The target is a STAS domain-containing protein from Pseudoalteromonas.

Target sequence: MIGHGKISCTWQSNILHLNVFGPFNVIGVKSAFEELKKQATICSQDTWYRIDVIDEQTLGCPEVMKIIGQTYVWSLENNCQMIAIVCANRVQLSLLNAFIEKSGLNIRAFTNQEEAIATLHNLSTQRG

Starting minibinder sequence: KKSVDEILDELFKSLRKMLKKLLKSMKKLAKLDPETRRKKIIKLLEKAIKETKNPLEVDFLAYMKDKIENNPDAVQEVVELLDMFAQ

Predicted structure:
Amino acid sequence: MIGHGKISCTWQSNILHLNVFGPFNVIGVKSAFEELKKQATICSQDTWYRIDVIDEQTLGCPEVMKIIGQTYVWSLENNCQMIAIVCANRVQLSLLNAFIEKSGLNIRAFTNQEEAIATLHNLSTQRG
Amino acid sequence: KKSVDEILDELFKSLRKMLKKLLKSMKKLAKLDPETRRKKIIKLLEKAIKETKNPLEVDFLAYMKDKIENNPDAVQEVVELLDMFAQ
């Protein structure tokens, strides 16, 4: 079975920008998780931030959504200070907000990419 | 403290039950002409929005309704979305 879905990673200072292209199957999201781990390991700084800009198609079956959630936990446990997620539709936003509320993870949902970037940039300059 | 998997299981359990019922209702409409089917699916979604008090269900239903209202050809896409989340 061939994996579906992909990510594109770009560092800007200590902020990792993920452009996320769905839909994902299990093989695809596991592959994306390995790429995320690889990119996070390349960062030379002790702390980092993460922005996900997800497309309209970034959804998957419940098993895929669990793995996506595991990527958030992994990042936050590995020196990521905060995750900003830029949603493309109200289902993504509503599901993510419900998840954030219940998990208490340091994740924030946005519908505007410029606002998300500004938020993380302000945090990164305040903390050094 | 609940794990990420437990939290998502809880969120999807409620959503899955609602979507399964909706999908079953939509399948009964499969033999209708496309425009009649579209109009009846919109009414099903409107009824479901009024009947639920779960904000996540409201947002999911509203999203599907908006897709069909903005694009008559989106009915099959909505059915596929329901099938994916109802599993």

Every structure and effect described here comes from computing and comparing interfaces, not from measurement.

After F60I, the binder is predicted to show about the same affinity as the starting design. Position 60, in the binder's third helix, rests against the target's V91 with either side chain, although binder Y63 loses touch with target R90. An aliphatic group apparently covers this valine as well as a ring does. The starting sequence remains the working design.

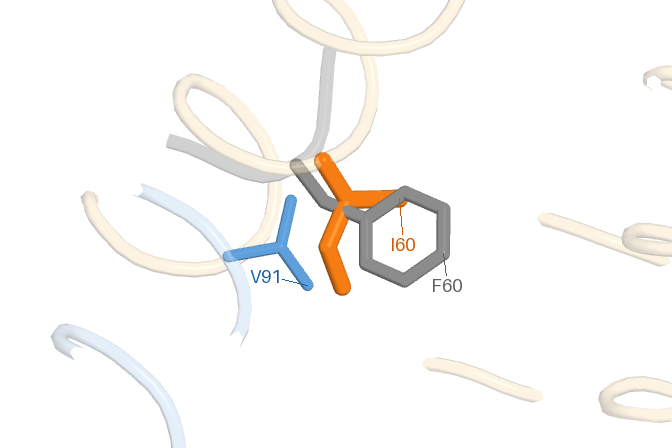
F60I beside target V91, with the old side chain in gray, the new one in orange and target residues in blue. Each close-up shows one of several predicted models, with close polar atoms joined by dashes; the description keeps to bonds found in a majority of the models.

Carrying M84D, the modelled complex appears more stable than that of the working design. In the binder's fourth helix, methionine lies against target G60, whereas aspartate meets the neighboring C61. Binder D59 now leans on target R90, and binder Y63 trades R90 for target L59. The aspartate forms no salt bridge, so the benefit may come from a small change in how the binder sits. M84D joins the working design.

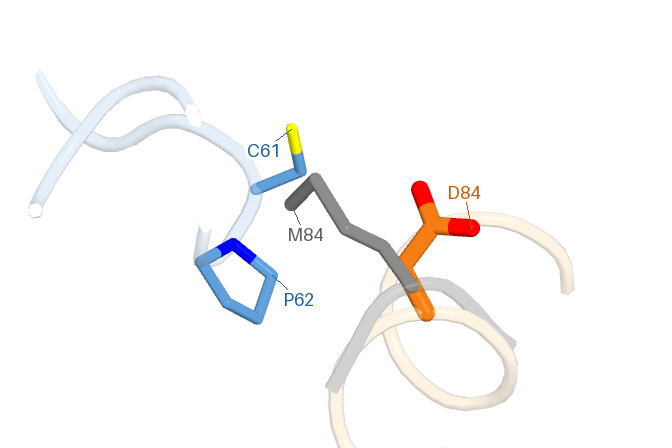
M84D near target C61 and P62, with the old binder laid onto the new pose.

With F12R, the predicted association with the target seems to deteriorate sharply. The phenylalanine, in the binder's first helix, nestles against target M65 and L95, while arginine touches only P62. Binder Y63 gains a hydrogen bond to target E56, but binder D59 and Y63 ease away from target R90 and L59, respectively. A charged group is probably ill suited to this hydrophobic patch, and F12 stays.

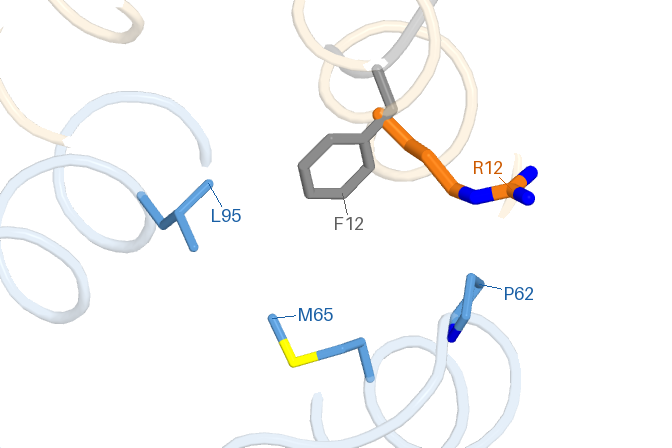
F12R with target P62, M65 and L95.

Carrying F12V, the design is probably a weaker binder than the working design, according to the prediction. Valine keeps the position nonpolar, yet it too contacts target P62 instead of M65 and L95. Hydrophobicity alone seems insufficient when the side chain lacks the ring's reach. The replacement is dropped.

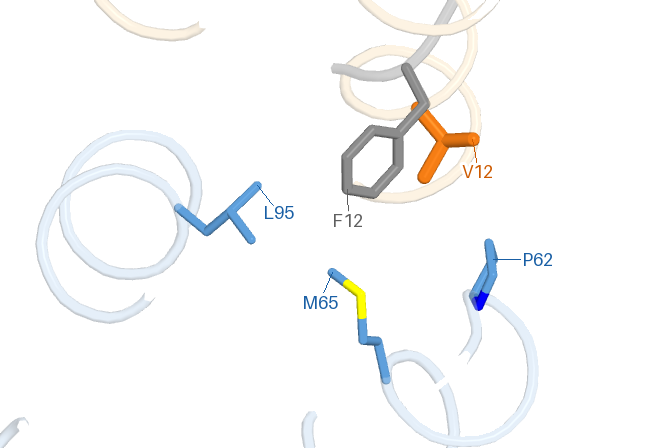
F12V with target P62, M65 and L95.

Introducing F85W into the binder's fourth helix leaves its predicted affinity essentially unchanged. Tryptophan preserves the phenylalanine's contacts with target C61, P62 and M65, and also lies against G60, hydrogen bonding to its backbone. Elsewhere, binder F60 reaches target L59 while binder L11 parts from target F99. The site evidently has room for a larger ring, but the added contacts bring no net gain, so F85 is retained.

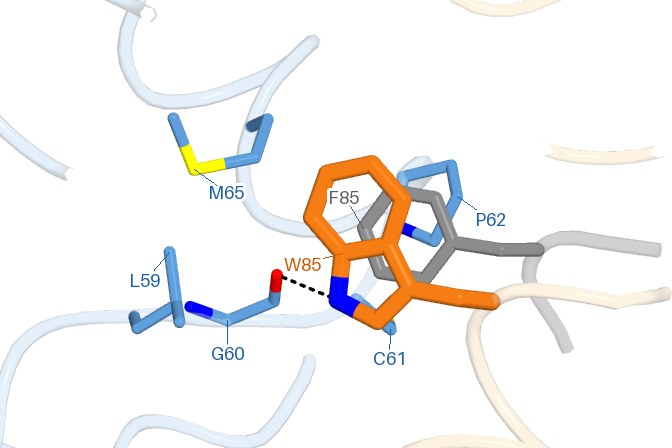
F85W with target L59, G60, C61, P62 and M65.

For the F85I variant, we would expect binding to be weaker than the working design's. Isoleucine only grazes target L59 and P62, giving up the ring's close fit against C61, P62 and M65. New contacts from binder R16 to target P62 and from binder Y63 to target E56 do not compensate. Taken with the tryptophan result, this suggests that position 85 needs a broad aromatic surface, and it keeps its phenylalanine.

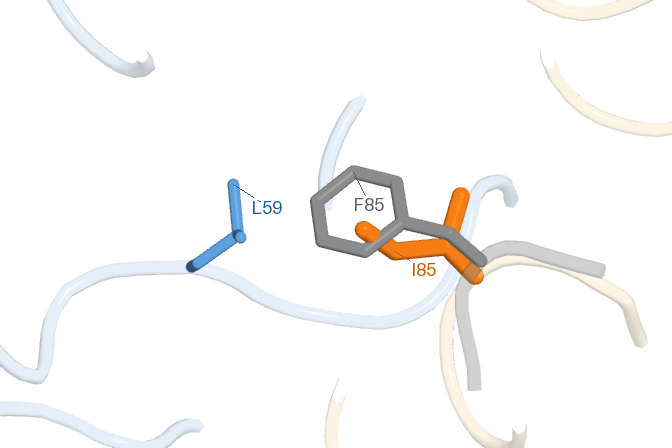
F85I near target L59, with the old binder laid onto the new pose.

After I7K, the binder is predicted to show a large loss in affinity relative to the working design. The isoleucine, in the first helix, lies against target F99, K102 and S103. Lysine keeps K102 and S103, even hydrogen bonding to the serine's backbone, but abandons F99. Losing that nonpolar contact and bringing a positive charge near K102 are both plausible costs. I7 stays.

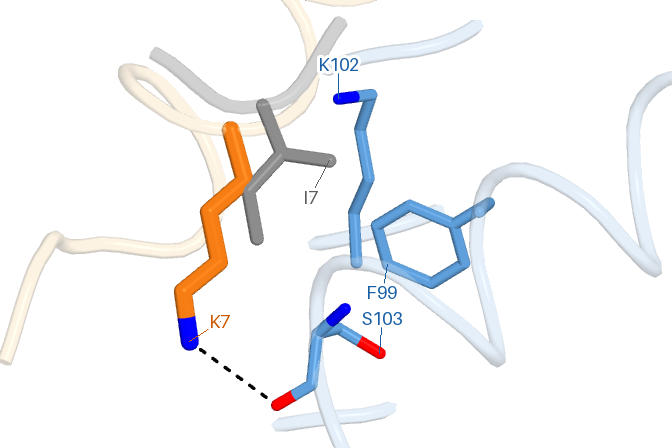
I7K with target F99, K102 and S103.

Carrying D59N, the modelled complex appears less stable than the working design's. This third-helix aspartate forms a salt bridge with target R90 and a hydrogen bond with S94. Asparagine, nearly identical in shape, hydrogen bonds to both but cannot pair charges with the arginine. The comparison points to the negative charge itself as valuable, and D59 is kept.

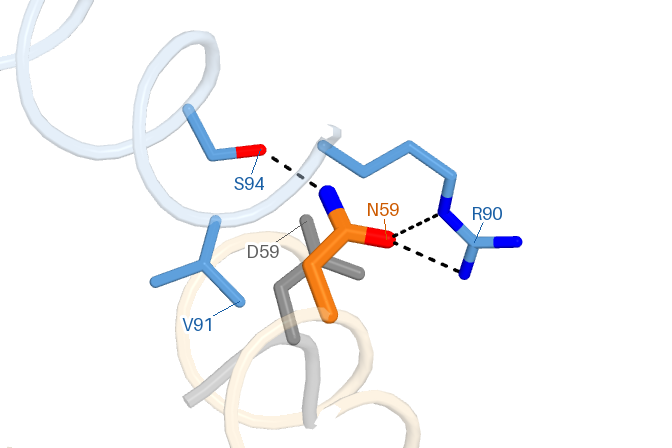
D59N with target R90, V91 and S94.

With F12W, the predicted association seems to deteriorate greatly. Tryptophan contacts target P62 and M65 but misses L95. Farther away, binder D59 loses its salt bridge to target R90, and binder Y63 leaves target L59. The larger ring may fit poorly enough to disturb the third helix's seating as well. The working design keeps F12.

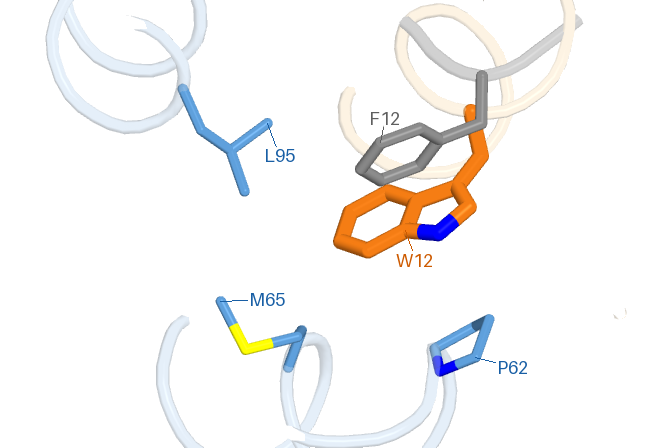
F12W with target P62, M65 and L95.

Carrying L8A, the design is probably a much weaker binder than the working design, as modelled. The first-helix leucine spans target K66 and F99, whereas alanine reaches only K66, and binder Y63 also slips off target L59. Trimming the side chain likely leaves a gap beside the target's aromatic ring. The replacement is discarded.

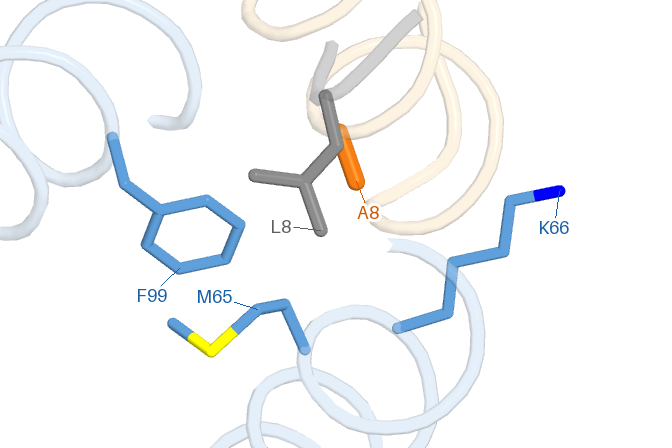
L8A with target M65, K66 and F99.

Introducing D5Y into the binder's first helix greatly decreases its predicted affinity. Like aspartate, tyrosine touches target K66 and hydrogen bonds to Q70, and it also rests against that glutamine. The contacts therefore do not explain the loss, though removing a negative charge near K66 may contribute. D5 remains.

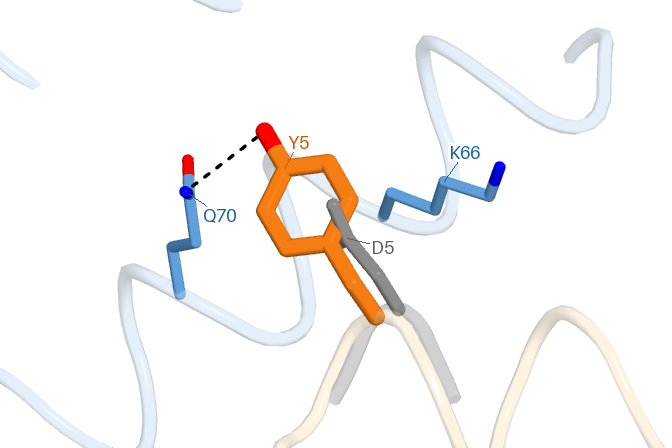
D5Y with target K66 and Q70.

For the L56M variant, we would expect binding to be stronger than the working design's. Both side chains extend from the binder's third helix to target S94 and L95, so no new partner accounts for the gain. The unbranched, more flexible methionine may simply conform better to the same surface. L56M is carried forward alongside M84D.

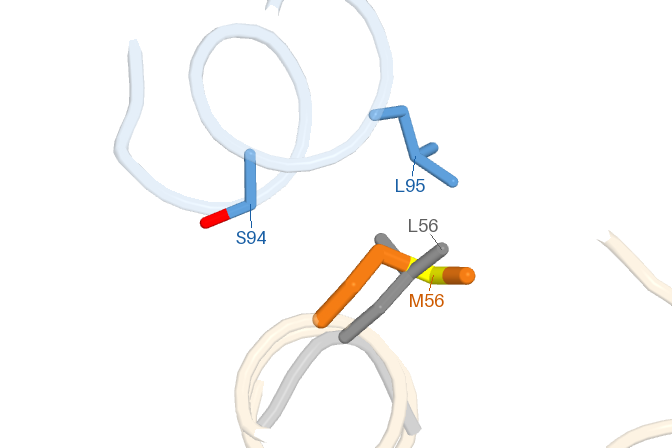
L56M with target S94 and L95.

After L11M, the binder is predicted to be on a par with the working design in affinity. Methionine keeps this first-helix leucine's contacts with target A98, F99 and K102 and adds L95, while binder V4 reaches target Q70. However, binder D5 loses its hydrogen bond to Q70, binder D9 its salt bridge to target K66, and binder F60 its contact with target V91. Gains and losses may cancel, and L11 is retained.

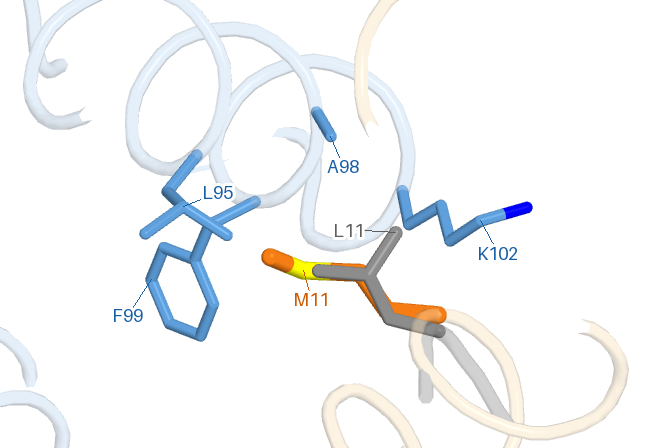
L11M with target L95, A98, F99 and K102.

Carrying E77F, the modelled complex appears less stable than the working design's. Neither side chain at this fourth-helix position makes persistent contact with the target, so the contacts offer no explanation. An indirect effect on the binder's own structure or charge is possible. E77 stays.

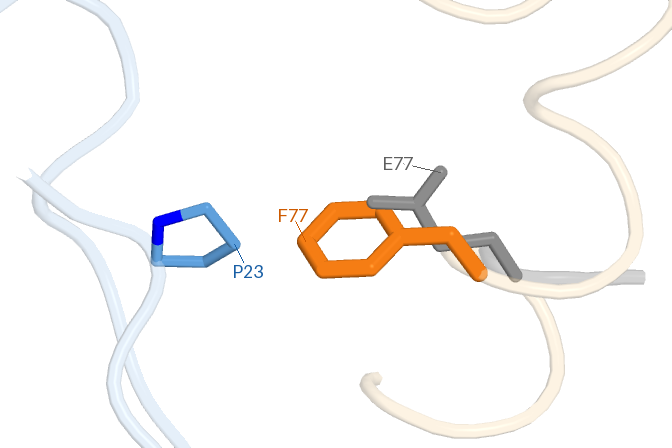
E77F with target P23.

With F12Y, the predicted association seems to deteriorate severely. Tyrosine keeps target M65 and L95 and adds P62, but the binder's fourth helix rearranges its contacts: L81 and D84 leave target C61, and F85 moves from target M65 toward L59 and G60. The added hydroxyl may be hard to accommodate in a snug, nonpolar site. Together with the arginine, valine and tryptophan results, this suggests a requirement for both the shape and the hydrophobicity of phenylalanine, which is kept.

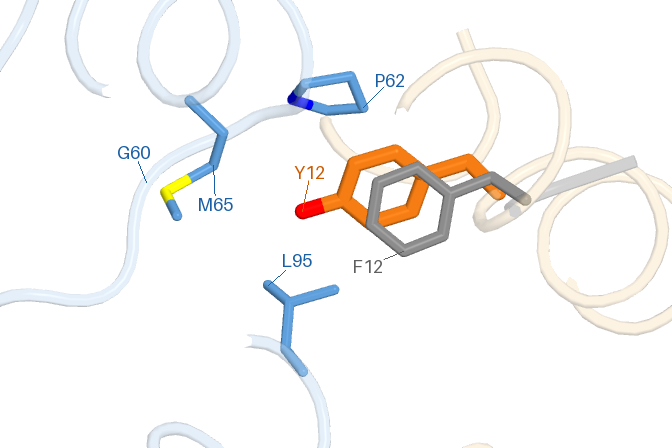
F12Y with target G60, P62, M65 and L95.

Carrying D59F, the design is probably a far weaker binder than the working design, judging by the prediction. The ring lies against target R90 and V91 but forfeits both the salt bridge to R90 and the hydrogen bond to S94. Binder F60 also loses V91, and binder F85 loses target M65. A larger penalty than with asparagine is consistent with removing hydrogen bonding as well as charge. D59 remains in place.

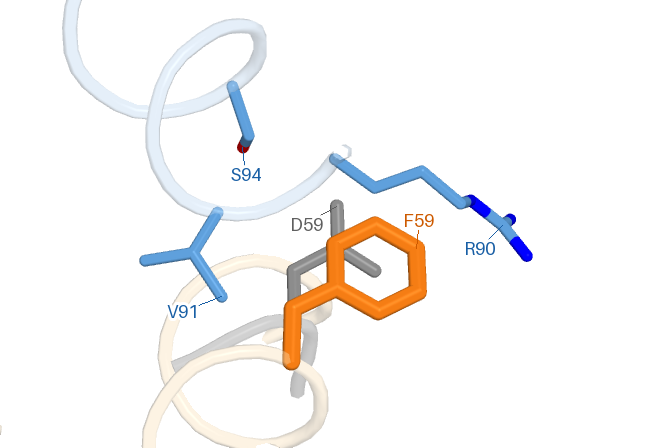
D59F with target R90, V91 and S94.

Introducing L11F into the binder greatly decreases its predicted affinity. Leucine fits against target A98, F99 and K102, but the variant's placement is too uncertain for its contacts to be described. Since flexible methionine is tolerated, a rigid ring may be too bulky here, although this is tentative. The replacement is not adopted.

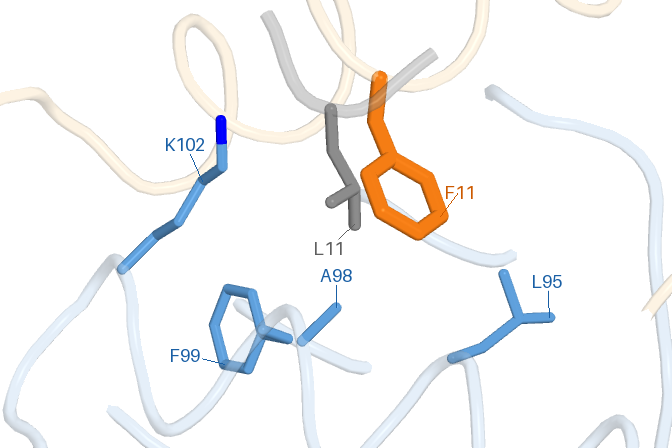
L11F with target L95, A98, F99 and K102.

For the V4N variant, we would expect binding to be much weaker than the working design's. Valine, near the start of the first helix, sits against target K66, G69 and F99, while asparagine keeps only F99. Binder D5 loses its hydrogen bond to target Q70, and binder L8 and L81 leave target M65 and C61, respectively. A polar amide probably suits this close-packed spot poorly, and V4 is kept.

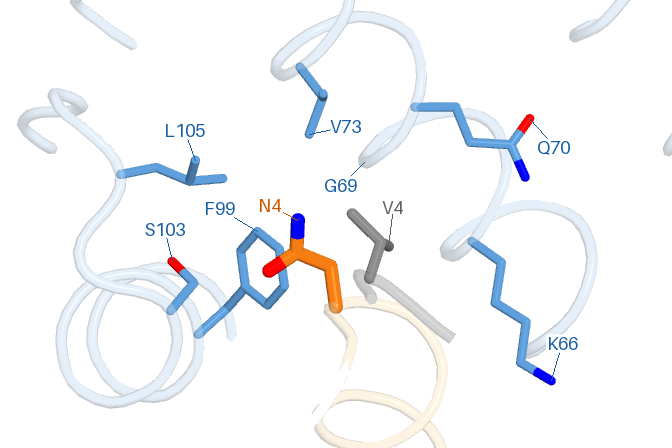
V4N with target K66, G69, Q70, V73, F99, S103 and L105.

The best design overall is L56M/M84D, which has a confidently modelled interface and is predicted to bind far better than the starting design.

Final sequence: KKSVDEILDELFKSLRKMLKKLLKSMKKLAKLDPETRRKKIIKLLEKAIKETKNPMEVDFLAYMKDKIENNPDAVQEVVELLDDFAQ

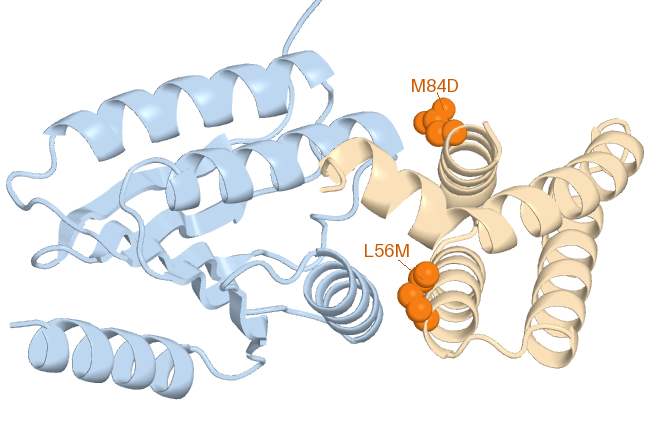
The whole final complex, with the target in pale blue, the binder in pale orange and the L56M/M84D side chains as orange spheres.

The predictions favor a binder that covers the target's M65, L95 and F99 with closely fitted nonpolar side chains. On the binder's first helix, this means a small hydrophobic residue at 4, isoleucine at 7, leucine at 8, leucine or methionine at 11, and specifically phenylalanine at 12. On the third helix, methionine is preferred to leucine at 56, and either phenylalanine or isoleucine serves at 60. On the fourth, phenylalanine or tryptophan at 85 covers target C61 to M65, and aspartate is preferred to methionine at 84.

Around this core, the predictions favor acidic residues facing the target's basic ones: binder D59 against R90 and S94, and binder D5 beside K66 and Q70. Binder D9 also pairs with K66, though it is untested. The changes to avoid are polar or charged groups at 4, 7 and 12, smaller side chains at 8, 12 and 85, bulkier rings at 11 and 12, loss of the aspartates at 5 and 59, and phenylalanine at 77. Extra contacts alone are a poor guide, since the predicted affinity seems to depend on keeping the whole interface seated at once.